A loop tryptophan is the most distinctive residue of the site considered here on adenosylcobinamide kinase from Bacillales, a surface that mixes hydrophobic, small polar and charged side chains. Variants of a 94-residue minibinder are compared against this target. All structures and binding effects described here are computed, and none has been measured.

Target sequence: MSLILVTGGVRSGKSGFAEELAAETGKRVLYVATGEAKDEEMRSRIALHRSRRPADWGCVEIPLRLSESIQAAREYEVVLIDCLSTWVSNRLMAVPEPEWRSEAITREVYEEATSWLDGVAASSRTVIAVTSEVGLGGVAMSRLGRWFADVLGDVNQMTARRADTVYAVWSGIPWRIKG

Starting binder sequence: HLTPAERRYRRAKADHQENMDLAELHTFFAADKGGPVPPSLIRAYRNAIKAMREHIEAAGAVGSPEAREGRPKLKEYEAKLRELEREAEEHRRQ

Predicted structure:
């Protein structure tokens, strides 16, 4: 098994690089979209993104329970998670404003991330996870935005500590910064 | 103890802040992904504008200066929404 984390800033090329990594394996790939198809326009956007990947890849939508991505991958050798940042935002945007920065809700996100990472470690699959870099001035100063940046930053560190390989994609150029 | 107008004002103010934060986060993800203006960003701006208008109206009902002070930001968001809608329409025609 192996875990590869691909991080980068806004429009860094991180998703494209991760897709290239998955394709280069030559193996069966499950694309895990953390975005959710909730209406006709959103479904059209998801279909467009799917059309830009190799047609033989599997595709599932897993917006909330990230650990299900490993269970969904029974017939696949590679799992591509696109992306942790959208996954975290799904968990936090559903929270009513009085509960923003809740320690309990934050802990639930970390528990799901841990459950996912434990599943990855127990799996024989290659997992490639895409995430957004935070702390480089790309997130606004609002209460929700700061909570998102804090939680995603922690999830990114948790993932990077367990990853065999970490890439930082900068202006379309990948740097292998771990492994 | 709060009058009905004061309760409405507090709810409208909270709704305004919540929708502004949501619009900000949707803006971040649209920029991060690139490509066509997503419908979710347009909806977030519409929701924020609606919440701003309700906040301004409720503020006026309780004599808060926020009724006047909130209008420049409302105009800014209204202009941005028109820009986003124009961009989305242009992309669909391509």
């Amino acid at each position: 098994m192996s875990l590869i984390l691909v991080t980068g800033g806004v429009r860094s090329g991180k998703s494209g690089f991760a897709e290239e990594l998955a394709a280069e394996t030559g193996k069966r790939v499950l694309y895990v979209a953390t975005g959710e198809a909730k209406d006709e326009e959103m479904r059209s956007r998801i279909a467009l993104h799917r059309s830009r990947r190799p047609a033989d890849w599997g595709c599932v939508e897993i917006p909330l329970r990230l650990s299900e991505s490993i269970q969904a991958a029974r017939e696949y050798e590679v799992v591509l998670i696109d992306c942790l940042s959208t996954w975290v935002s799904n968990r936090l945007m559903a929270v009513p404003e009085p509960e923003w920065r809740s320690e309990a809700i934050t802990r639930e996100v970390y528990e799901e991330a841990t459950s996912w990472l434990d599943g990855v470690a127990a799996s024989s699959r290659t997992v490639i996870a895409v995430t957004s870099e935070v702390g480089l001035g790309g997130v606004a100063m609002s209460r929700l935005g700061r909570w998102f940046a804090d939680v995603l930053g922690d999830v990114n560190q948790m993932t990077a500590r367990r990853a065999d390989t970490v890439y930082a994609v900068w202006s379309g150029i990948p740097w292998r910064i771990k492994g | 103890h709060l009058t009905p107008a004061e309760r409405r004002y507090r709810r409208a103010k909270a709704d305004h802040q919540e929708n502004m934060d949501l619009a900000e986060l949707h803006t971040f993800f649209a920029a991060d992904k690139g490509g066509p203006v997503p419908p979710s960003l347009i909806r977030a701006y519409r929701n924020a504008i609606k919440a701003m208008r309700e906040h301004i109206e409720a503020a006026g009902a309780v004599g808060s200066p926020e009724a006047r002070e909130g209008r420049p930001k409302l105009k800014e968001y209204e202009a941005k929404l028109r820009e986003l809608e124009r961009e989305a329409e242009e992309h669909r025609r391509q």

Each step makes one mutation in the baseline, the best design up to that point.

Step 1 makes G35W in a binder loop. The starting design has no reliable placement on the target, so the glycine's contacts are unknown. The predicted grip neither tightens nor loosens. The variant's placement is also uncertain, and the tryptophan is not kept.

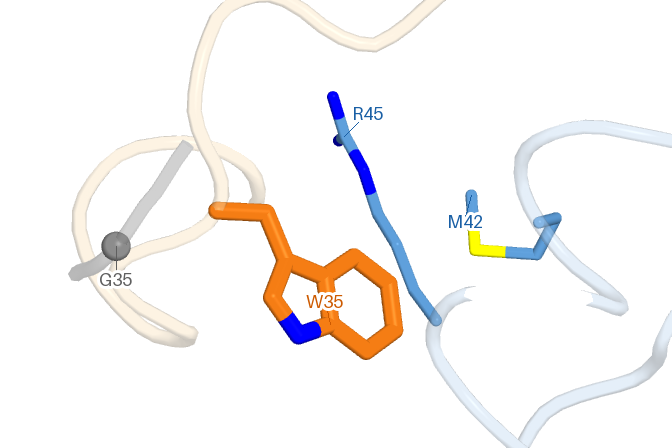
G35W is shown with target M42 and R45, with the old residue in gray, the new side chain in orange and target residues in blue. In every panel, a dashed line is a polar contact in that particular model; the discussion ignores those that don't recur across predictions.

Step 2 makes P4E early in binder helix 1, where the proline has no assignable partner. Predicted binding strength seems level with the baseline. The added charge leaves the binding mode unresolved, and the proline stays.

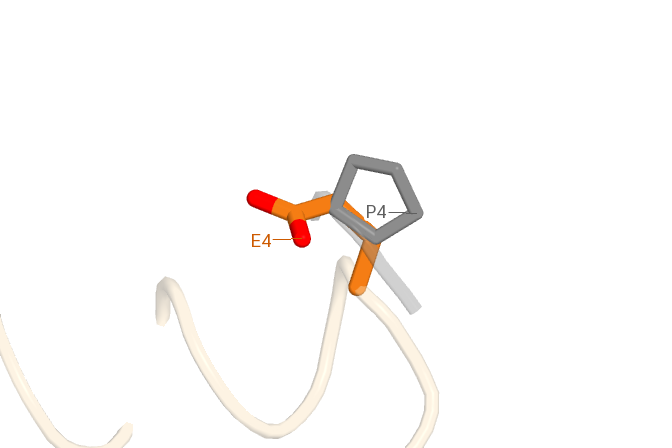
P4E is shown, with no target residue near enough to draw.

Step 3 changes binder helix 2 with P39R, again at a proline whose contacts are unknown. The predicted outcome for binding is no change. The arginine cannot be placed reliably either, and the starting design remains the baseline.

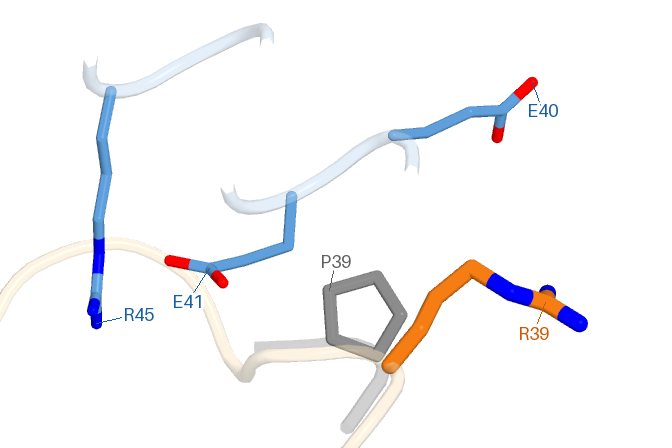
P39R is shown with target E40, E41 and R45.

Step 4 makes L22K in helix 1, replacing a leucine with no defined contacts. Here the mutation raises predicted binding. The binder now takes a definite position, with the lysine hydrogen bonded to the backbone of target M93. Leucine has no side-chain donor, so this polar contact may help to settle the helix. L22K is carried forward.

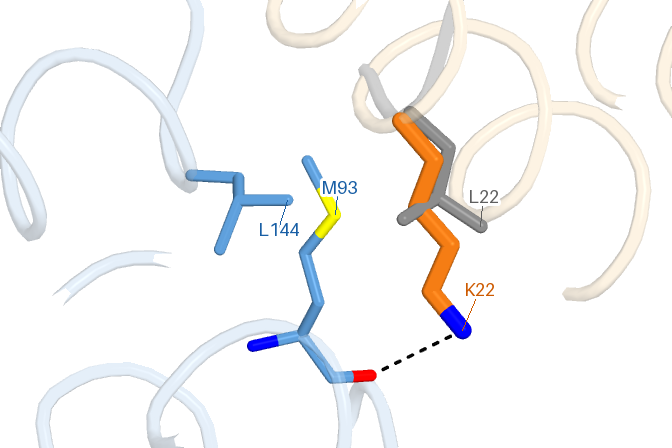
L22K is shown with target M93 and L144.

Step 5 makes E18A in helix 1, where the glutamate lies against target E97 and W100. The modelled grip tightens. Alanine touches the same residues, and the gain probably comes from removing a negative charge beside E97 and fitting a smaller group against W100. Elsewhere, a close approach between the like charges of binder K33 and target R45 disappears. E18A joins the baseline.

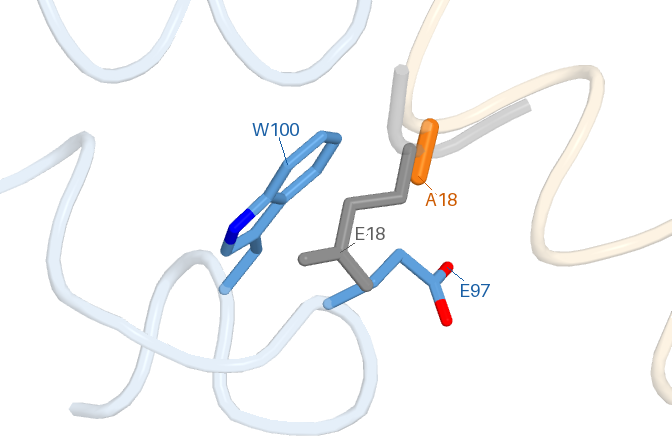
E18A is shown with target E97 and W100.

Step 6 makes H91R in helix 3, at a histidine with no persistent target contact. Computed binding strength seems level with the baseline. Arginine finds no lasting partner either, which likely explains the result, and it is not retained.

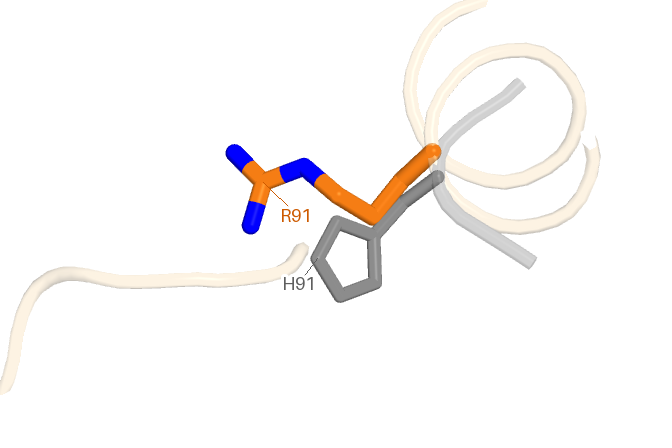
H91R is shown, with no target residue within drawing range.

Step 7 changes helix 1 with K33L, replacing a lysine that only grazes target R11 and D82. The predicted outcome for binding is a decline. Leucine rests against target R45, and the main-chain hydrogen bond between binder D32 and target R11 is lost. A positive charge near D82 may be worth more than the new nonpolar contact. The lysine stays.

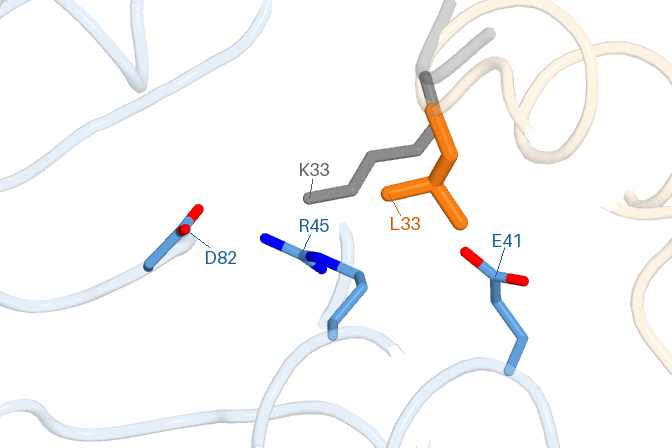
K33L is shown with target E41, R45 and D82.

Step 8 makes D32L in helix 1. The aspartate forms a salt bridge with target K14, a hydrogen bond with S132 and a main-chain hydrogen bond with R11, and it touches V10. Here the mutation sharply lowers predicted binding, and the binder no longer has a reliable placement. Leucine can neither pair with K14 nor hydrogen bond to S132 through its side chain, which suggests that the carboxylate anchors the interface. The aspartate is retained.

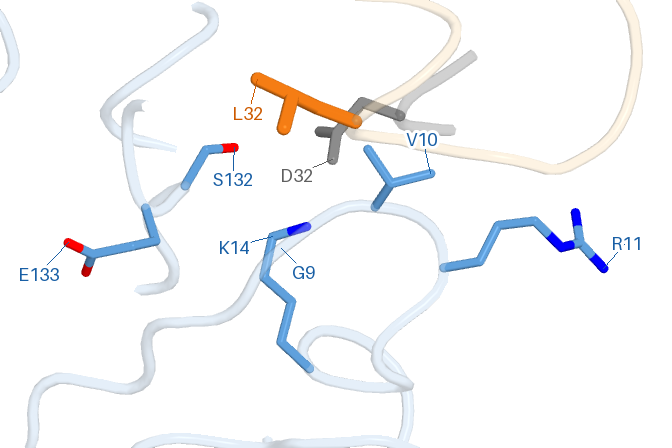
D32L is shown with target residues including V10, R11, K14 and S132.

Step 9 makes F29L in helix 1, where the ring sits against target S85, T86, S89 and F148. The predicted grip tightens greatly. Leucine keeps only the contacts with S85 and S89. Binder R43 gains a salt bridge with target E36, while binder D32 loses its contact with target V10 and its main-chain bond to R11, so neither appears essential. The ring may be too bulky for this spot, and a smaller hydrophobic side chain may let the binder seat better. F29L is carried forward.

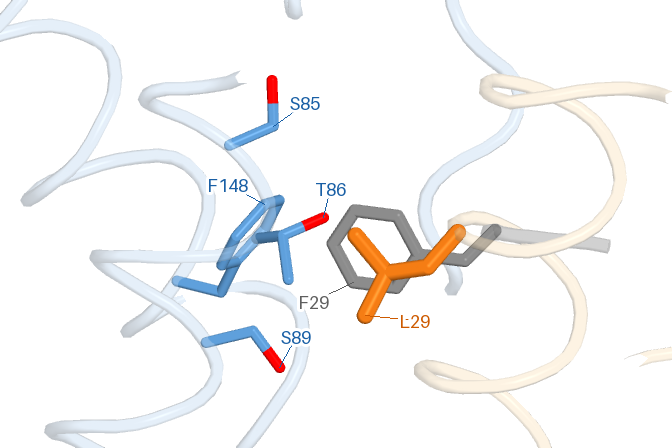
F29L is shown with target S85, T86, S89 and F148.

Step 10 makes A18H, replacing the helix 1 alanine that meets target E97 and W100. Predicted binding strength seems lower than for the baseline. Histidine has the same partners, so the contacts alone do not explain the decline. Since both glutamate and histidine fare worse than alanine, space here is probably limited. The alanine stays.

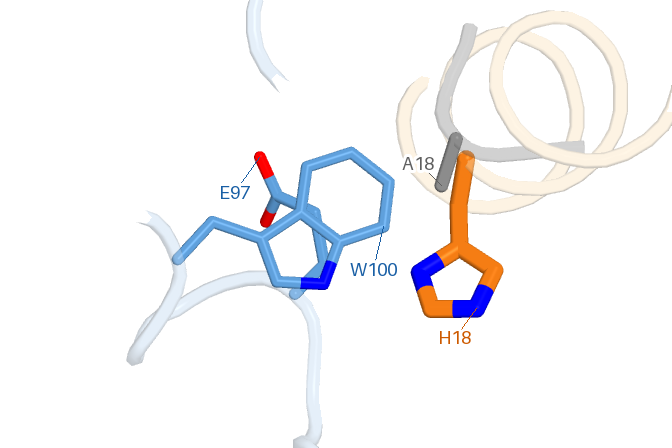
A18H is shown with target E97 and W100.

Step 11 returns to P39R in helix 2, where the proline now rests on target M42. The computed outcome for binding is no change. Arginine forms a salt bridge with target E40 and a backbone hydrogen bond to E41. These polar contacts may merely offset the lost packing, and the mutation is not kept.

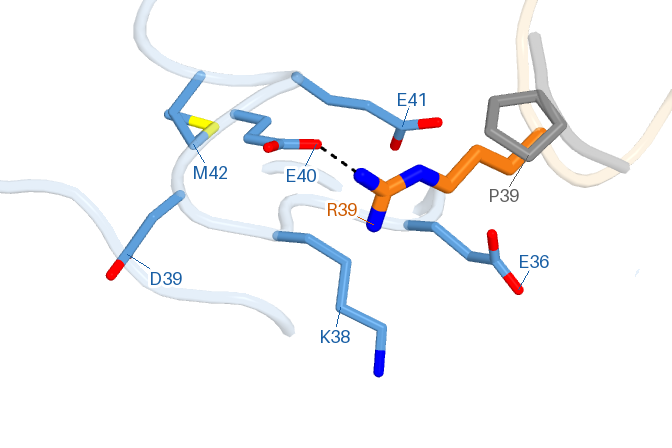
P39R is shown with target residues including E40, E41 and M42.

Step 12 makes R92K in helix 3, at an arginine that forms a salt bridge with target E41. Here the mutation keeps predicted binding steady. Lysine preserves the charge but holds no lasting contact, suggesting that the bridge contributes little. The baseline is unchanged.

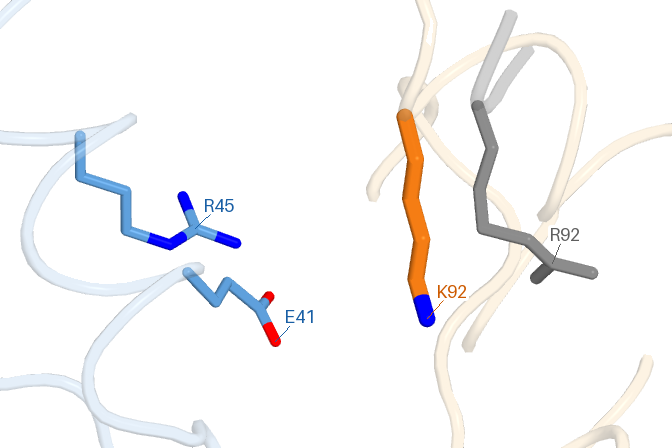
R92K is shown with target E41 and R45.

Step 13 makes R92D, reversing the charge of the same partner of target E41. The modelled grip neither tightens nor loosens. Aspartate has no stable target contact, and the bridge between binder R43 and target E36 also disappears. Both ion pairs seem dispensable, perhaps because water competes well for these charges. The baseline keeps its arginine.

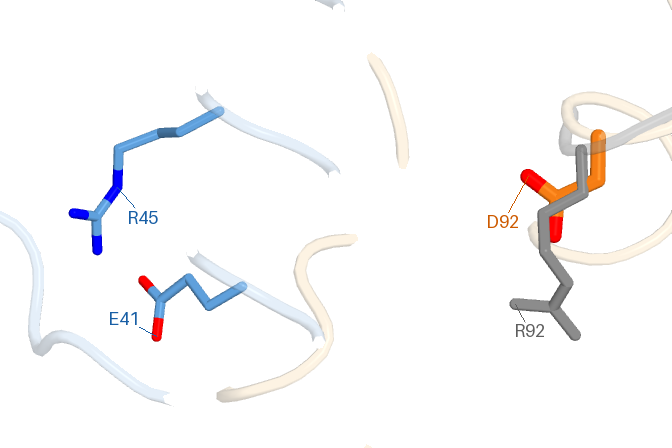
R92D is shown with target E41 and R45.

Step 14 makes P39S, replacing the helix 2 proline that touches target M42. Expected binding strength is about level with the baseline. Serine hydrogen bonds to target D39 and lies against E41, while the backbone of binder G34 gains a hydrogen bond to target R45. As with arginine, one set of contacts seems to replace another of similar value. The proline stays.

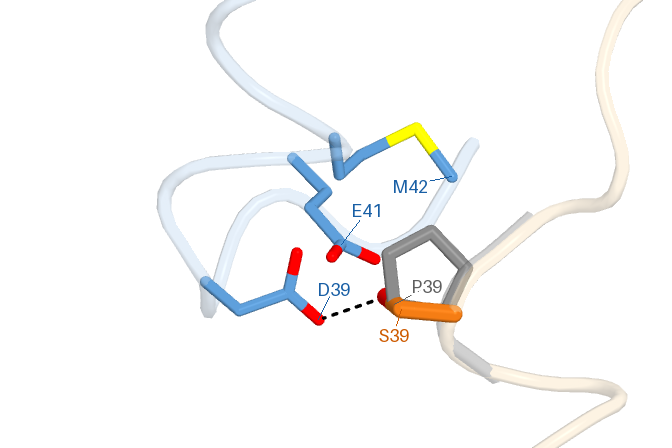
P39S is shown with target D39, E41 and M42.

Step 15 changes helix 2 with R43M, at the arginine paired with target E36. The predicted outcome for binding is no change. Methionine makes no persistent target contact, which supports the inference that this salt bridge is minor and is unlikely to account for the gain from F29L. The mutation is not kept.

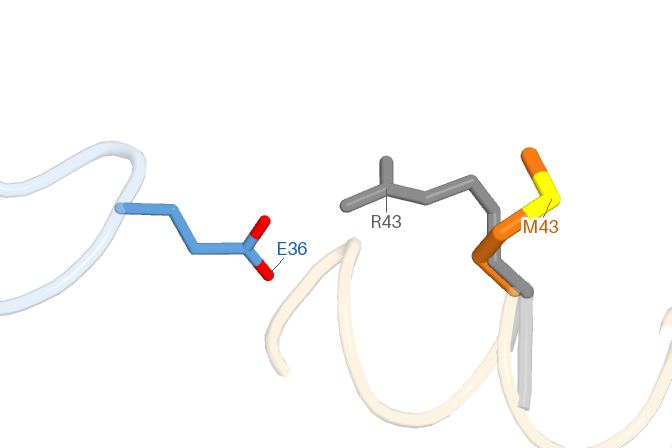
R43M is shown with target E36.

The best design overall carries E18A, L22K and F29L. It is predicted to bind far better than the starting design, and its interface is modelled with confidence.

Final binder sequence: HLTPAERRYRRAKADHQANMDKAELHTFLAADKGGPVPPSLIRAYRNAIKAMREHIEAAGAVGSPEAREGRPKLKEYEAKLRELEREAEEHRRQ

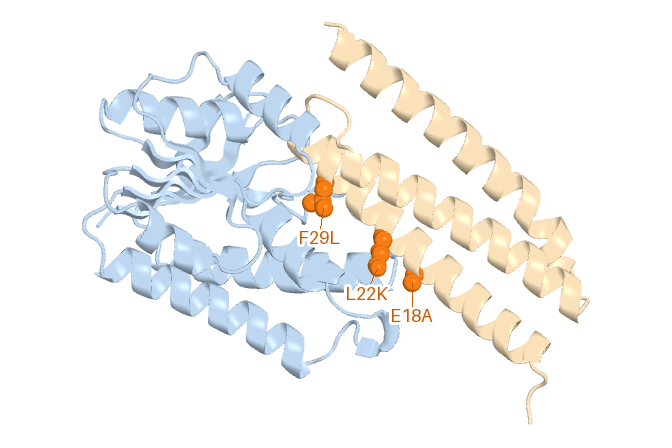
The final complex is shown with the target in pale blue, the binder in pale orange and the side chains that differ from the start as orange spheres.

The predictions favor an interface carried by binder helix 1. Position 18 suits a small side chain, alanine, against target E97 and W100. Position 22 prefers lysine to leucine, and in the final model this lysine lies along target W100 and L144 rather than bonding to M93. Position 29 prefers leucine to phenylalanine against target S85 and S89. Charge complementarity is favored farther along the helix, where binder D32 engages target K14 and S132, and binder K33 now forms a salt bridge with target D82.

Binder L25, H26 and F28 together cover a largely hydrophobic target surface that includes V10, M93, V139, L144 and F148. Binder D21 hydrogen bonds to the backbone of target L144, and binder E24 touches target A140. None of these binder positions is mutated, so their importance is inferred from the model alone.

The predictions argue against glutamate or histidine at position 18, a phenyl ring at 29 and leucine in place of the charged residues at 22, 33 and especially 32. Binder positions 39, 43 and 92 tolerate every substitution tried, and making or breaking salt bridges there has little predicted effect on binding.